# Side-chain replacements in a minibinder against ribosomal-protein-alanine N-acetyltransferase

The target was ribosomal-protein-alanine N-acetyltransferase from unclassified Nitrospirota.

Target sequence: MGKATGITIDFMKKEDLDQVMAIEQSSFSMPWSRNLFLSEFRSPSVSRLLVALVPDAPVRTIAGYLVFWLVAGEMHILNLATATGSRRLGIARRLVLAGLRHGYAKDARRAFLEVRVSNDPARKLYSSLGFTGTAVRRDYYDDPLEDAVLMTLEEGAFKSLVASLQEH

Starting binder sequence: MDELEEFLEEIRKKVGDSVADWVEDRLRDLERAASSSESDRSHLIRFFRALITFLRKYLGGFDFKFFRKFLDRI

The two are predicted to dock like this:
Amino acid sequence: MGKATGITIDFMKKEDLDQVMAIEQSSFSMPWSRNLFLSEFRSPSVSRLLVALVPDAPVRTIAGYLVFWLVAGEMHILNLATATGSRRLGIARRLVLAGLRHGYAKDARRAFLEVRVSNDPARKLYSSLGFTGTAVRRDYYDDPLEDAVLMTLEEGAFKSLVASLQEH
Amino acid sequence: MDELEEFLEEIRKKVGDSVADWVEDRLRDLERAASSSESDRSHLIRFFRALITFLRKYLGGFDFKFFRKFLDRI
Repeated sequence: MGKATGITIDFMKKEDLDQVMAIEQSSFSMPWSRNLFLSEFRSPSVSRLLVALVPDAPVRTIAGYLVFWLVAGEMHILNLATATGSRRLGIARRLVLAGLRHGYAKDARRAFLEVRVSNDPARKLYSSLGFTGTAVRRDYYDDPLEDAVLMTLEEGAFKSLVASLQEH
Repeated sequence: MDELEEFLEEIRKKVGDSVADWVEDRLRDLERAASSSESDRSHLIRFFRALITFLRKYLGGFDFKFFRKFLDRI
């Protein structure tokens, strides 16, 4: 019951953007535009875009996505969403773990993200992976106006997490 | 503006060409969005606030006050 058997993580393709935009628009009150996603494709030395694929679908079907940066040995998660019907399958966790594994292989040793103070599900997910709240950024988000928690995965926890993924 | 150019040059020297080019490209996106897309503007401002968190340790002597004022102005 607790595993998302068969889910594949792949790099996002530009052709995925119709499905990605549908998930984005249904997931956030202030969704990214298509142009913001396209801008991340222009900078492959910094930006990484991952998708989770529904197994055994007749066509390439996106269950979720993750966008993050790799800069100077550090990773910053920018956007994470899953399709509404797929939330209980652990897809967000799978995407974040895949991103962290990839970032660690590219010499990232710390990871960061911002999340709305009120976003308890996301904060719980990241805490379960070893992230901790390290700062509050006032009035960081709009629509509605809200503070963000900066969550950090420190080097020791990052290393331990990646090591645990290799045990199985 | 001269201060923005100094910021990009410090990134180029201290972090690298790829990151500096990426920051410059995002600044062009922000200028475009400032008059045409409130949503894109808001997201891009947040991207730059996050980016400053990374850059502070590498640009420790650089005064980010100018950049914060720049972001608030747009």

All structures and outcomes here were computed rather than measured, so every effect on binding should be read as a prediction.

## Candidate 1: R26A + H43N + A50I

In the starting binder, the first reference, R26 on helix 2 lay near the like-charged target R42. On helix 3, H43 hydrogen-bonded to the target backbone at M30 and P31 and rested against M30, W32 and L36, while A50 touched target H76.

The candidate was inferior by the score and was discarded. A26 made no steady contact, N43 kept only the M30 bond and W32 packing, and I50 added target W69. Salt bridges from binder D25 and R46 also disappeared. The sparser contacts at position 43 may have contributed, but no replacement could be blamed alone.

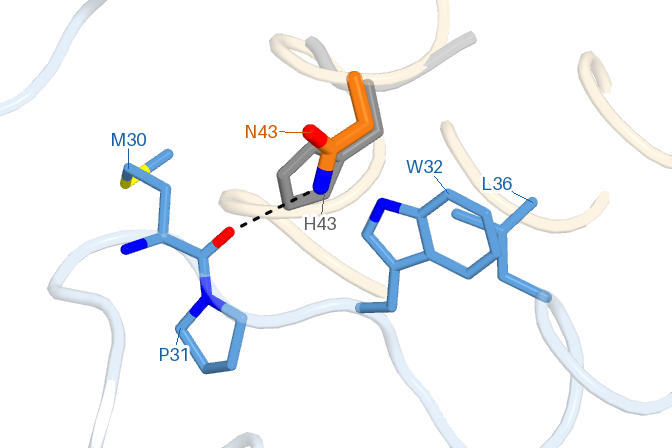
H43N beside target M30, P31, W32 and L36, with the old side chain gray, the new one orange and target residues blue. In every panel, a dashed line is a polar contact in that particular model; a bond that most other predictions lack is treated as absent in the text.

## Candidate 2: D25Y

Tyrosine replaced D25, a helix 2 residue salt-bridged to target R42. By the score, the result was inferior, and the reference stood. Y25 hydrogen-bonded to R42 and lay against it, but a neutral ring probably compensated poorly for the charge pair. The bridge from binder R46 to target D142 was lost too.

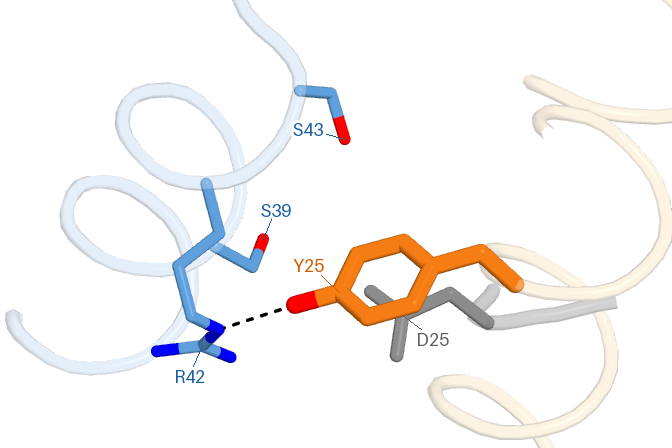
D25Y with target S39, R42 and S43.

## Candidate 3: D25P + R26Y + S39A

Binder D25 and R26 both faced target R42, and binder S39, on helix 3, hydrogen-bonded to the backbone of target P31. Replacing all three proved far inferior by the score, leaving the reference unchanged. The binder could no longer be placed reliably on the target. Proline, which lacks a backbone amide hydrogen, may have disrupted helix 2, although it was not tested alone.

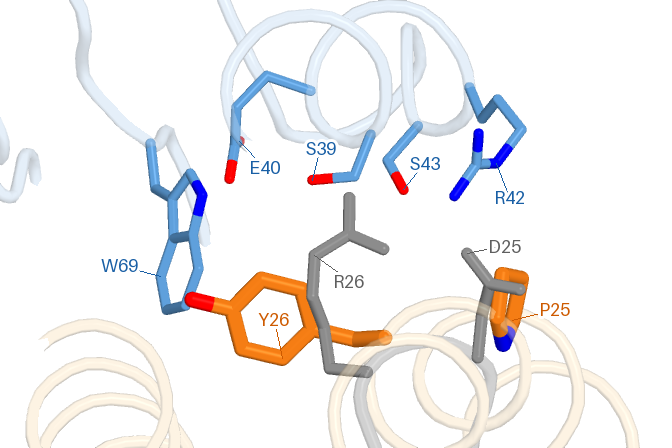
R26Y and D25P near target S39, E40, R42, S43 and W69.

## Candidate 4: L51M

Binder L51, on helix 3, only grazed target W69. Methionine there was superior by the score, and this candidate became the reference. M51 touched W69 just as lightly, so the contacts did not explain the gain.

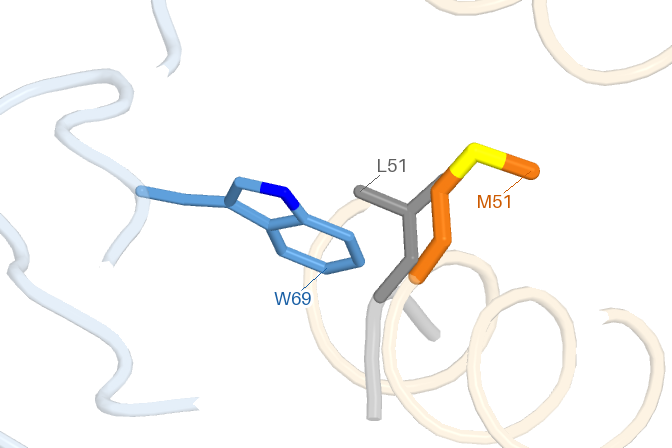
L51M next to target W69.

## Candidate 5: H43Y

In the new reference, binder H43 bonded to the backbone of target M30 and nestled against M30, W32 and L36. The tyrosine version was far inferior by the score and was dropped. Y43 retained W32 and L36 but lost M30, and binder F47 parted from target W32. The larger ring probably could not reproduce the hydrogen-bond geometry of histidine.

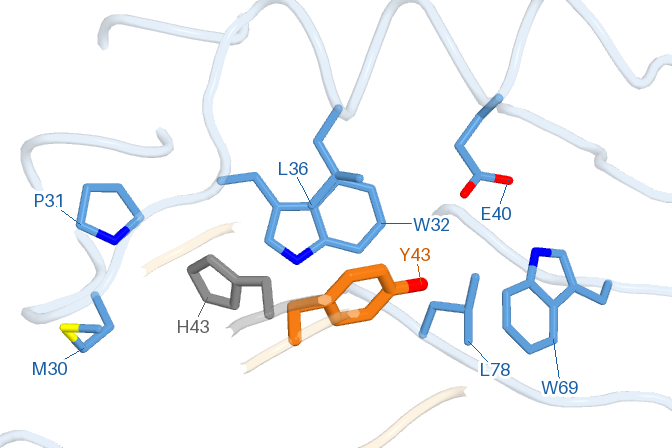
H43Y among target residues including M30, W32 and L36.

## Candidate 6: R46V

Valine replaced helix 3 residue R46, which lay against Y140 and Y141 in a target loop. This was inferior by the score, so arginine stayed. V46 reached only Y140, suggesting that a short, branched side chain could not span both rings.

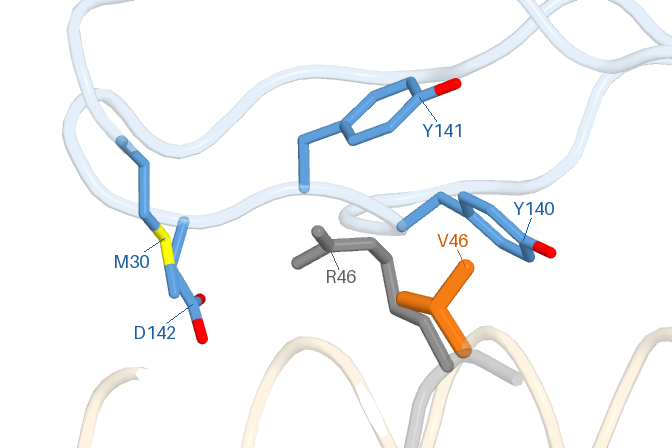
R46V with target M30, Y140, Y141 and D142.

## Candidate 7: R32E + S39Q + H43R

Binder R32, on helix 2, sat near the positive target R42. Binder S39 brushed target M30 and P31, and H43 held its site at target M30, W32 and L36. The combination came out far inferior by the score and was rejected. No dependable binding arrangement emerged. Losing histidine was a plausible cause, given H43Y, but the other replacements could have contributed.

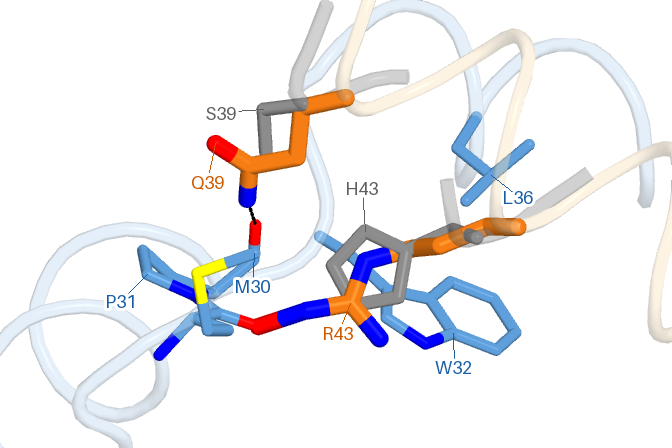
H43R and S39Q near target M30, P31, W32 and L36.

## Candidate 8: F54V

On helix 3, F54 leaned on target strand residues V71 and E74. Its replacement by valine was superior by the score and joined M51 in the reference. V54 kept both contacts and added target H76. Binder F47, R49 and A50 also gained packing against target L36, Y140 and H76, respectively. The smaller side chain probably let the helix settle more evenly.

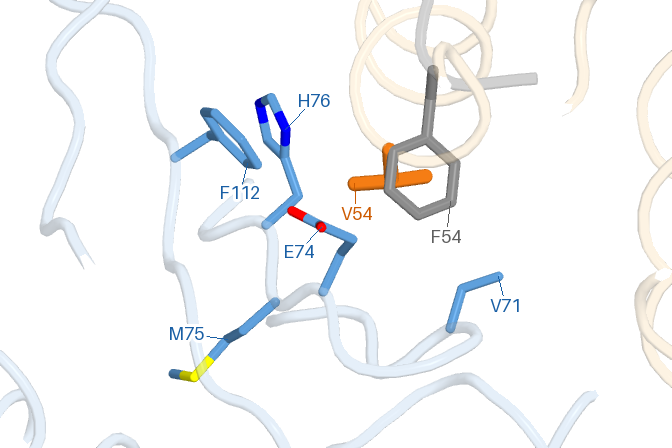
F54V against target V71, E74, M75, H76 and F112.

## Candidate 9: D25L + S39K + K57Y

Binder D25 and helix 3 residue K57 formed salt bridges with target R42 and E74, respectively, while binder S39 skimmed target M30 and P31. Inferior by the score, this candidate was not kept. L25, K39 and Y57 rested on target R42, M30 and R110, respectively. Both bridges were gone, as was one from binder R56 to E74, and the new packing apparently did not repay their loss.

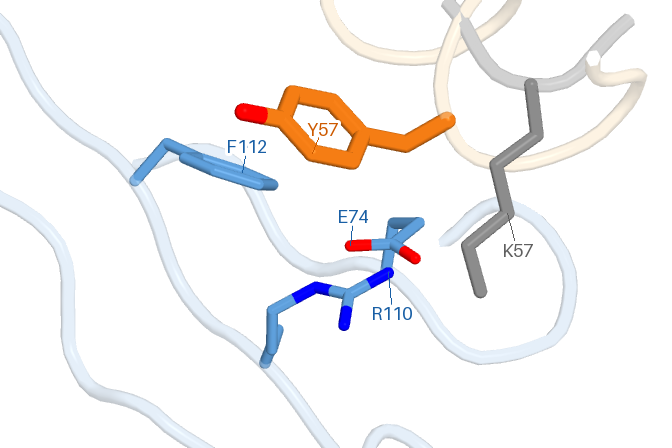
K57Y with target E74, R110 and F112.

## Candidate 10: D25Q + R26H + D40Y

Binder D25 paired with target R42, and R26 now paired with target E40. On helix 3, D40 hydrogen-bonded to target S33 and touched L36. The triple replacement was far inferior by the score, and the reference held.

Q25 hydrogen-bonded to target S39 and S43, H26 did so to E40, and Y40 kept the partners of D40. The binder shifted, however, and H43 lost its hold on target M30. Either that displacement or the missing salt bridges could have accounted for the decline.

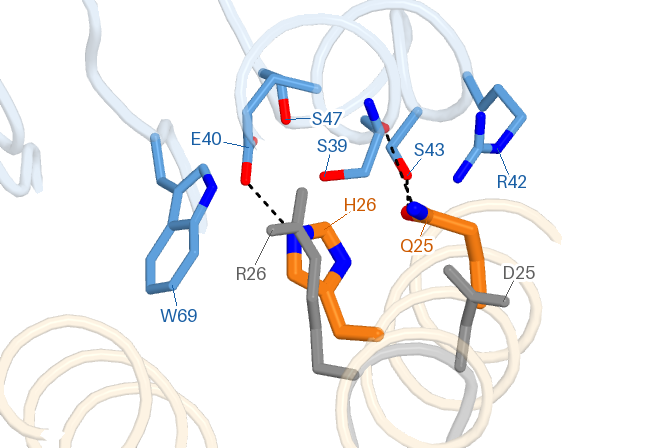
R26H and D25Q among target residues including S39, E40, R42 and S43.

## Candidate 11: V15W + R46K + R56L

V15, on helix 1, scarcely reached target A72. Binder R46 lay on target Y140 and Y141, with a backbone hydrogen bond to Y140 and a salt bridge to D142. R56, on helix 3, bridged to target E74 and touched F112, but sat near the positive R110.

The set was superior by the score, and all three replacements entered the reference. W15 packed against A72, K46 kept only the packing on both tyrosines, and L56 had no steady contact. Binder S39 and Y58 gained hydrogen bonds to target P31 and E74, respectively. Fuller packing at A72 or reduced repulsion from R110 may have outweighed the lost bridges, but the effects were not separated.

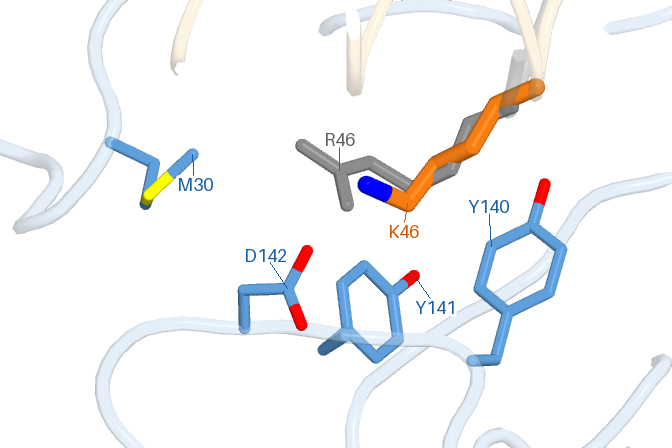
R46K beside target M30, Y140, Y141 and D142.

## Candidate 12: Y58Q

Helix 3 residue Y58 covered target A72 and E74 and hydrogen-bonded to the latter. Glutamine in its place was inferior by the score and was not adopted. Q58 touched A72 and bonded to its backbone but left E74, which also lost its bridge to binder K57. The tyrosine probably helped organize the contacts around that glutamate.

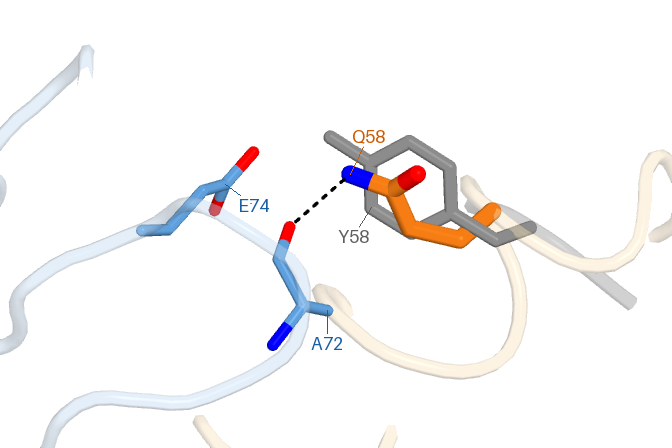
Y58Q with target A72 and E74.

## Candidate 13: S39A

Alanine replaced binder S39, which hydrogen-bonded to the backbone of target P31. The candidate was about level by the score, and the reference kept serine. A39 merely grazed target M30, so the hydrogen bond seemed to contribute little.

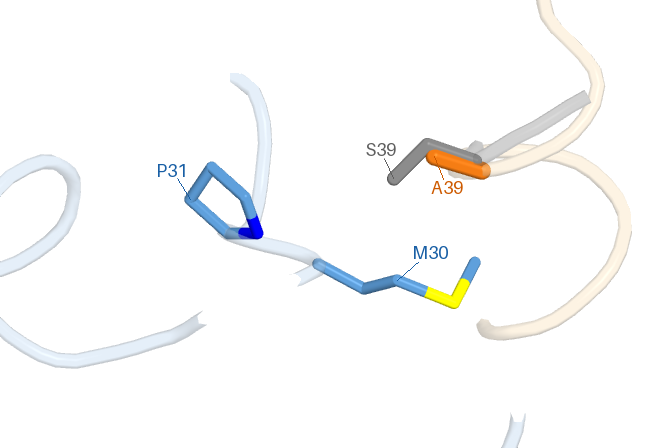
S39A near target M30 and P31.

## Candidate 14: A20E + W22K + F47L

On helix 2, A20 had no lasting contact, whereas W22 spread across target S43, V46, W69 and V71. On helix 3, F47 met target W32, L36 and W69. By the score, the candidate was far inferior, and it was set aside.

E20 remained unengaged, and L47 kept the old partners while adding target L78. K22 lost V71 but gained a salt bridge to target E40 and hydrogen bonds to S43 and S47. These additions may have been poor substitutes for broad aromatic surfaces, although the cause was not isolated.

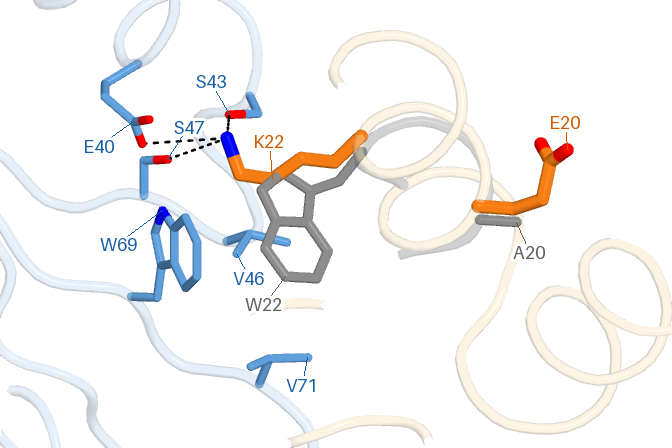
W22K and A20E with target E40, S43, V46, S47, W69 and V71.

## Candidate 15: W22F

Here phenylalanine replaced binder W22 on the same target patch of S43, V46, W69 and V71. It was inferior by the score, so tryptophan remained. F22 missed V71, as did binder V54, and binder F47 lost target L36. Aromatic character alone seemed insufficient without the reach of the larger indole.

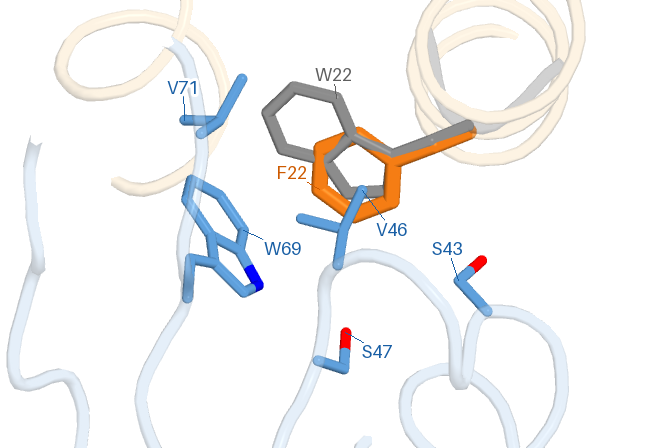
W22F against target S43, V46, S47, W69 and V71.

## Candidate 16: W15E + K46M + Y58H

Binder W15 touched target A72, K46 lay along target Y140 and Y141, and Y58 engaged target A72 and E74. Together, the replacements were far inferior by the score and were not carried forward. E15 and M46 kept the same partners, while H58 bonded to the A72 backbone and lost E74. That loss echoed Y58Q, and added negative charge near E74 may also have hurt, but neither explanation was isolated.

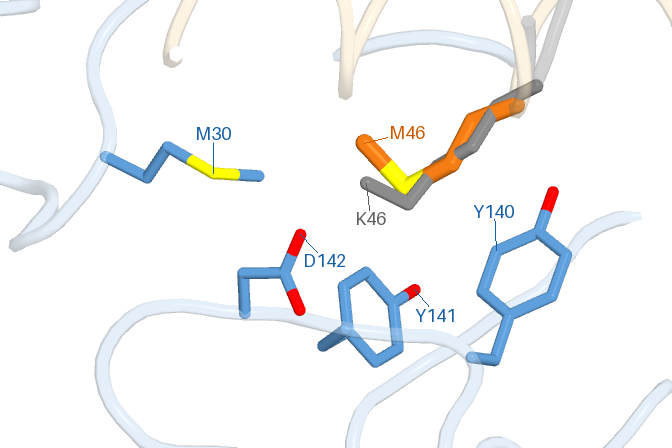
K46M beside target M30, Y140, Y141 and D142.

## L51M + F54V + V15W + R46K + R56L

Candidate 11 was the best design overall, far superior to the start by the score, and its interface was predicted with confidence.

Final binder sequence: MDELEEFLEEIRKKWGDSVADWVEDRLRDLERAASSSESDRSHLIKFFRAMITVLLKYLGGFDFKFFRKFLDRI

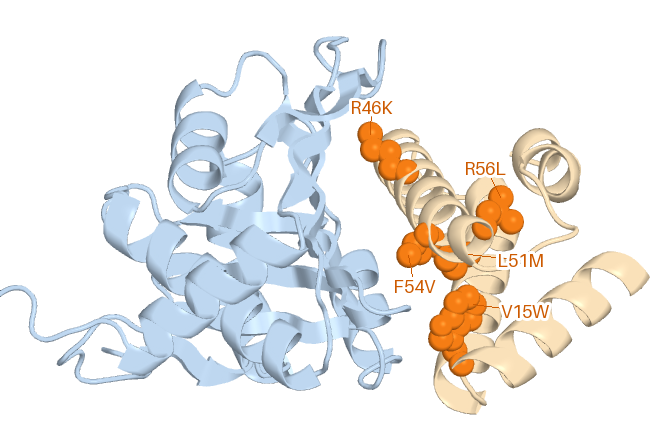
The final complex, with the target pale blue, the binder pale orange and side chains that differ from the start as orange spheres.

The predictions favored an interface carried by binder helices 2 and 3. Single replacements supported tryptophan at 22 across target V46, W69 and V71, histidine at 43 against the target M30 loop, and tyrosine at 58 beside target E74. They also favored methionine at 51, compact valine at 54, and a side chain at 46 long enough to reach target Y140 and Y141, as arginine and lysine were. Binder F47 and W15 supplied further modelled packing, though neither was tested alone.

Around this core, the predictions favored complementary charge: aspartate at 25, accompanied by the untested D29, facing target R42 and, less certainly, lysine at 57 facing target E74. Binder position 39 tolerated alanine. Changes to avoid, on the computed evidence, were replacing H43, shrinking W22, neutralizing D25, putting valine at 46 and, probably, placing proline within helix 2.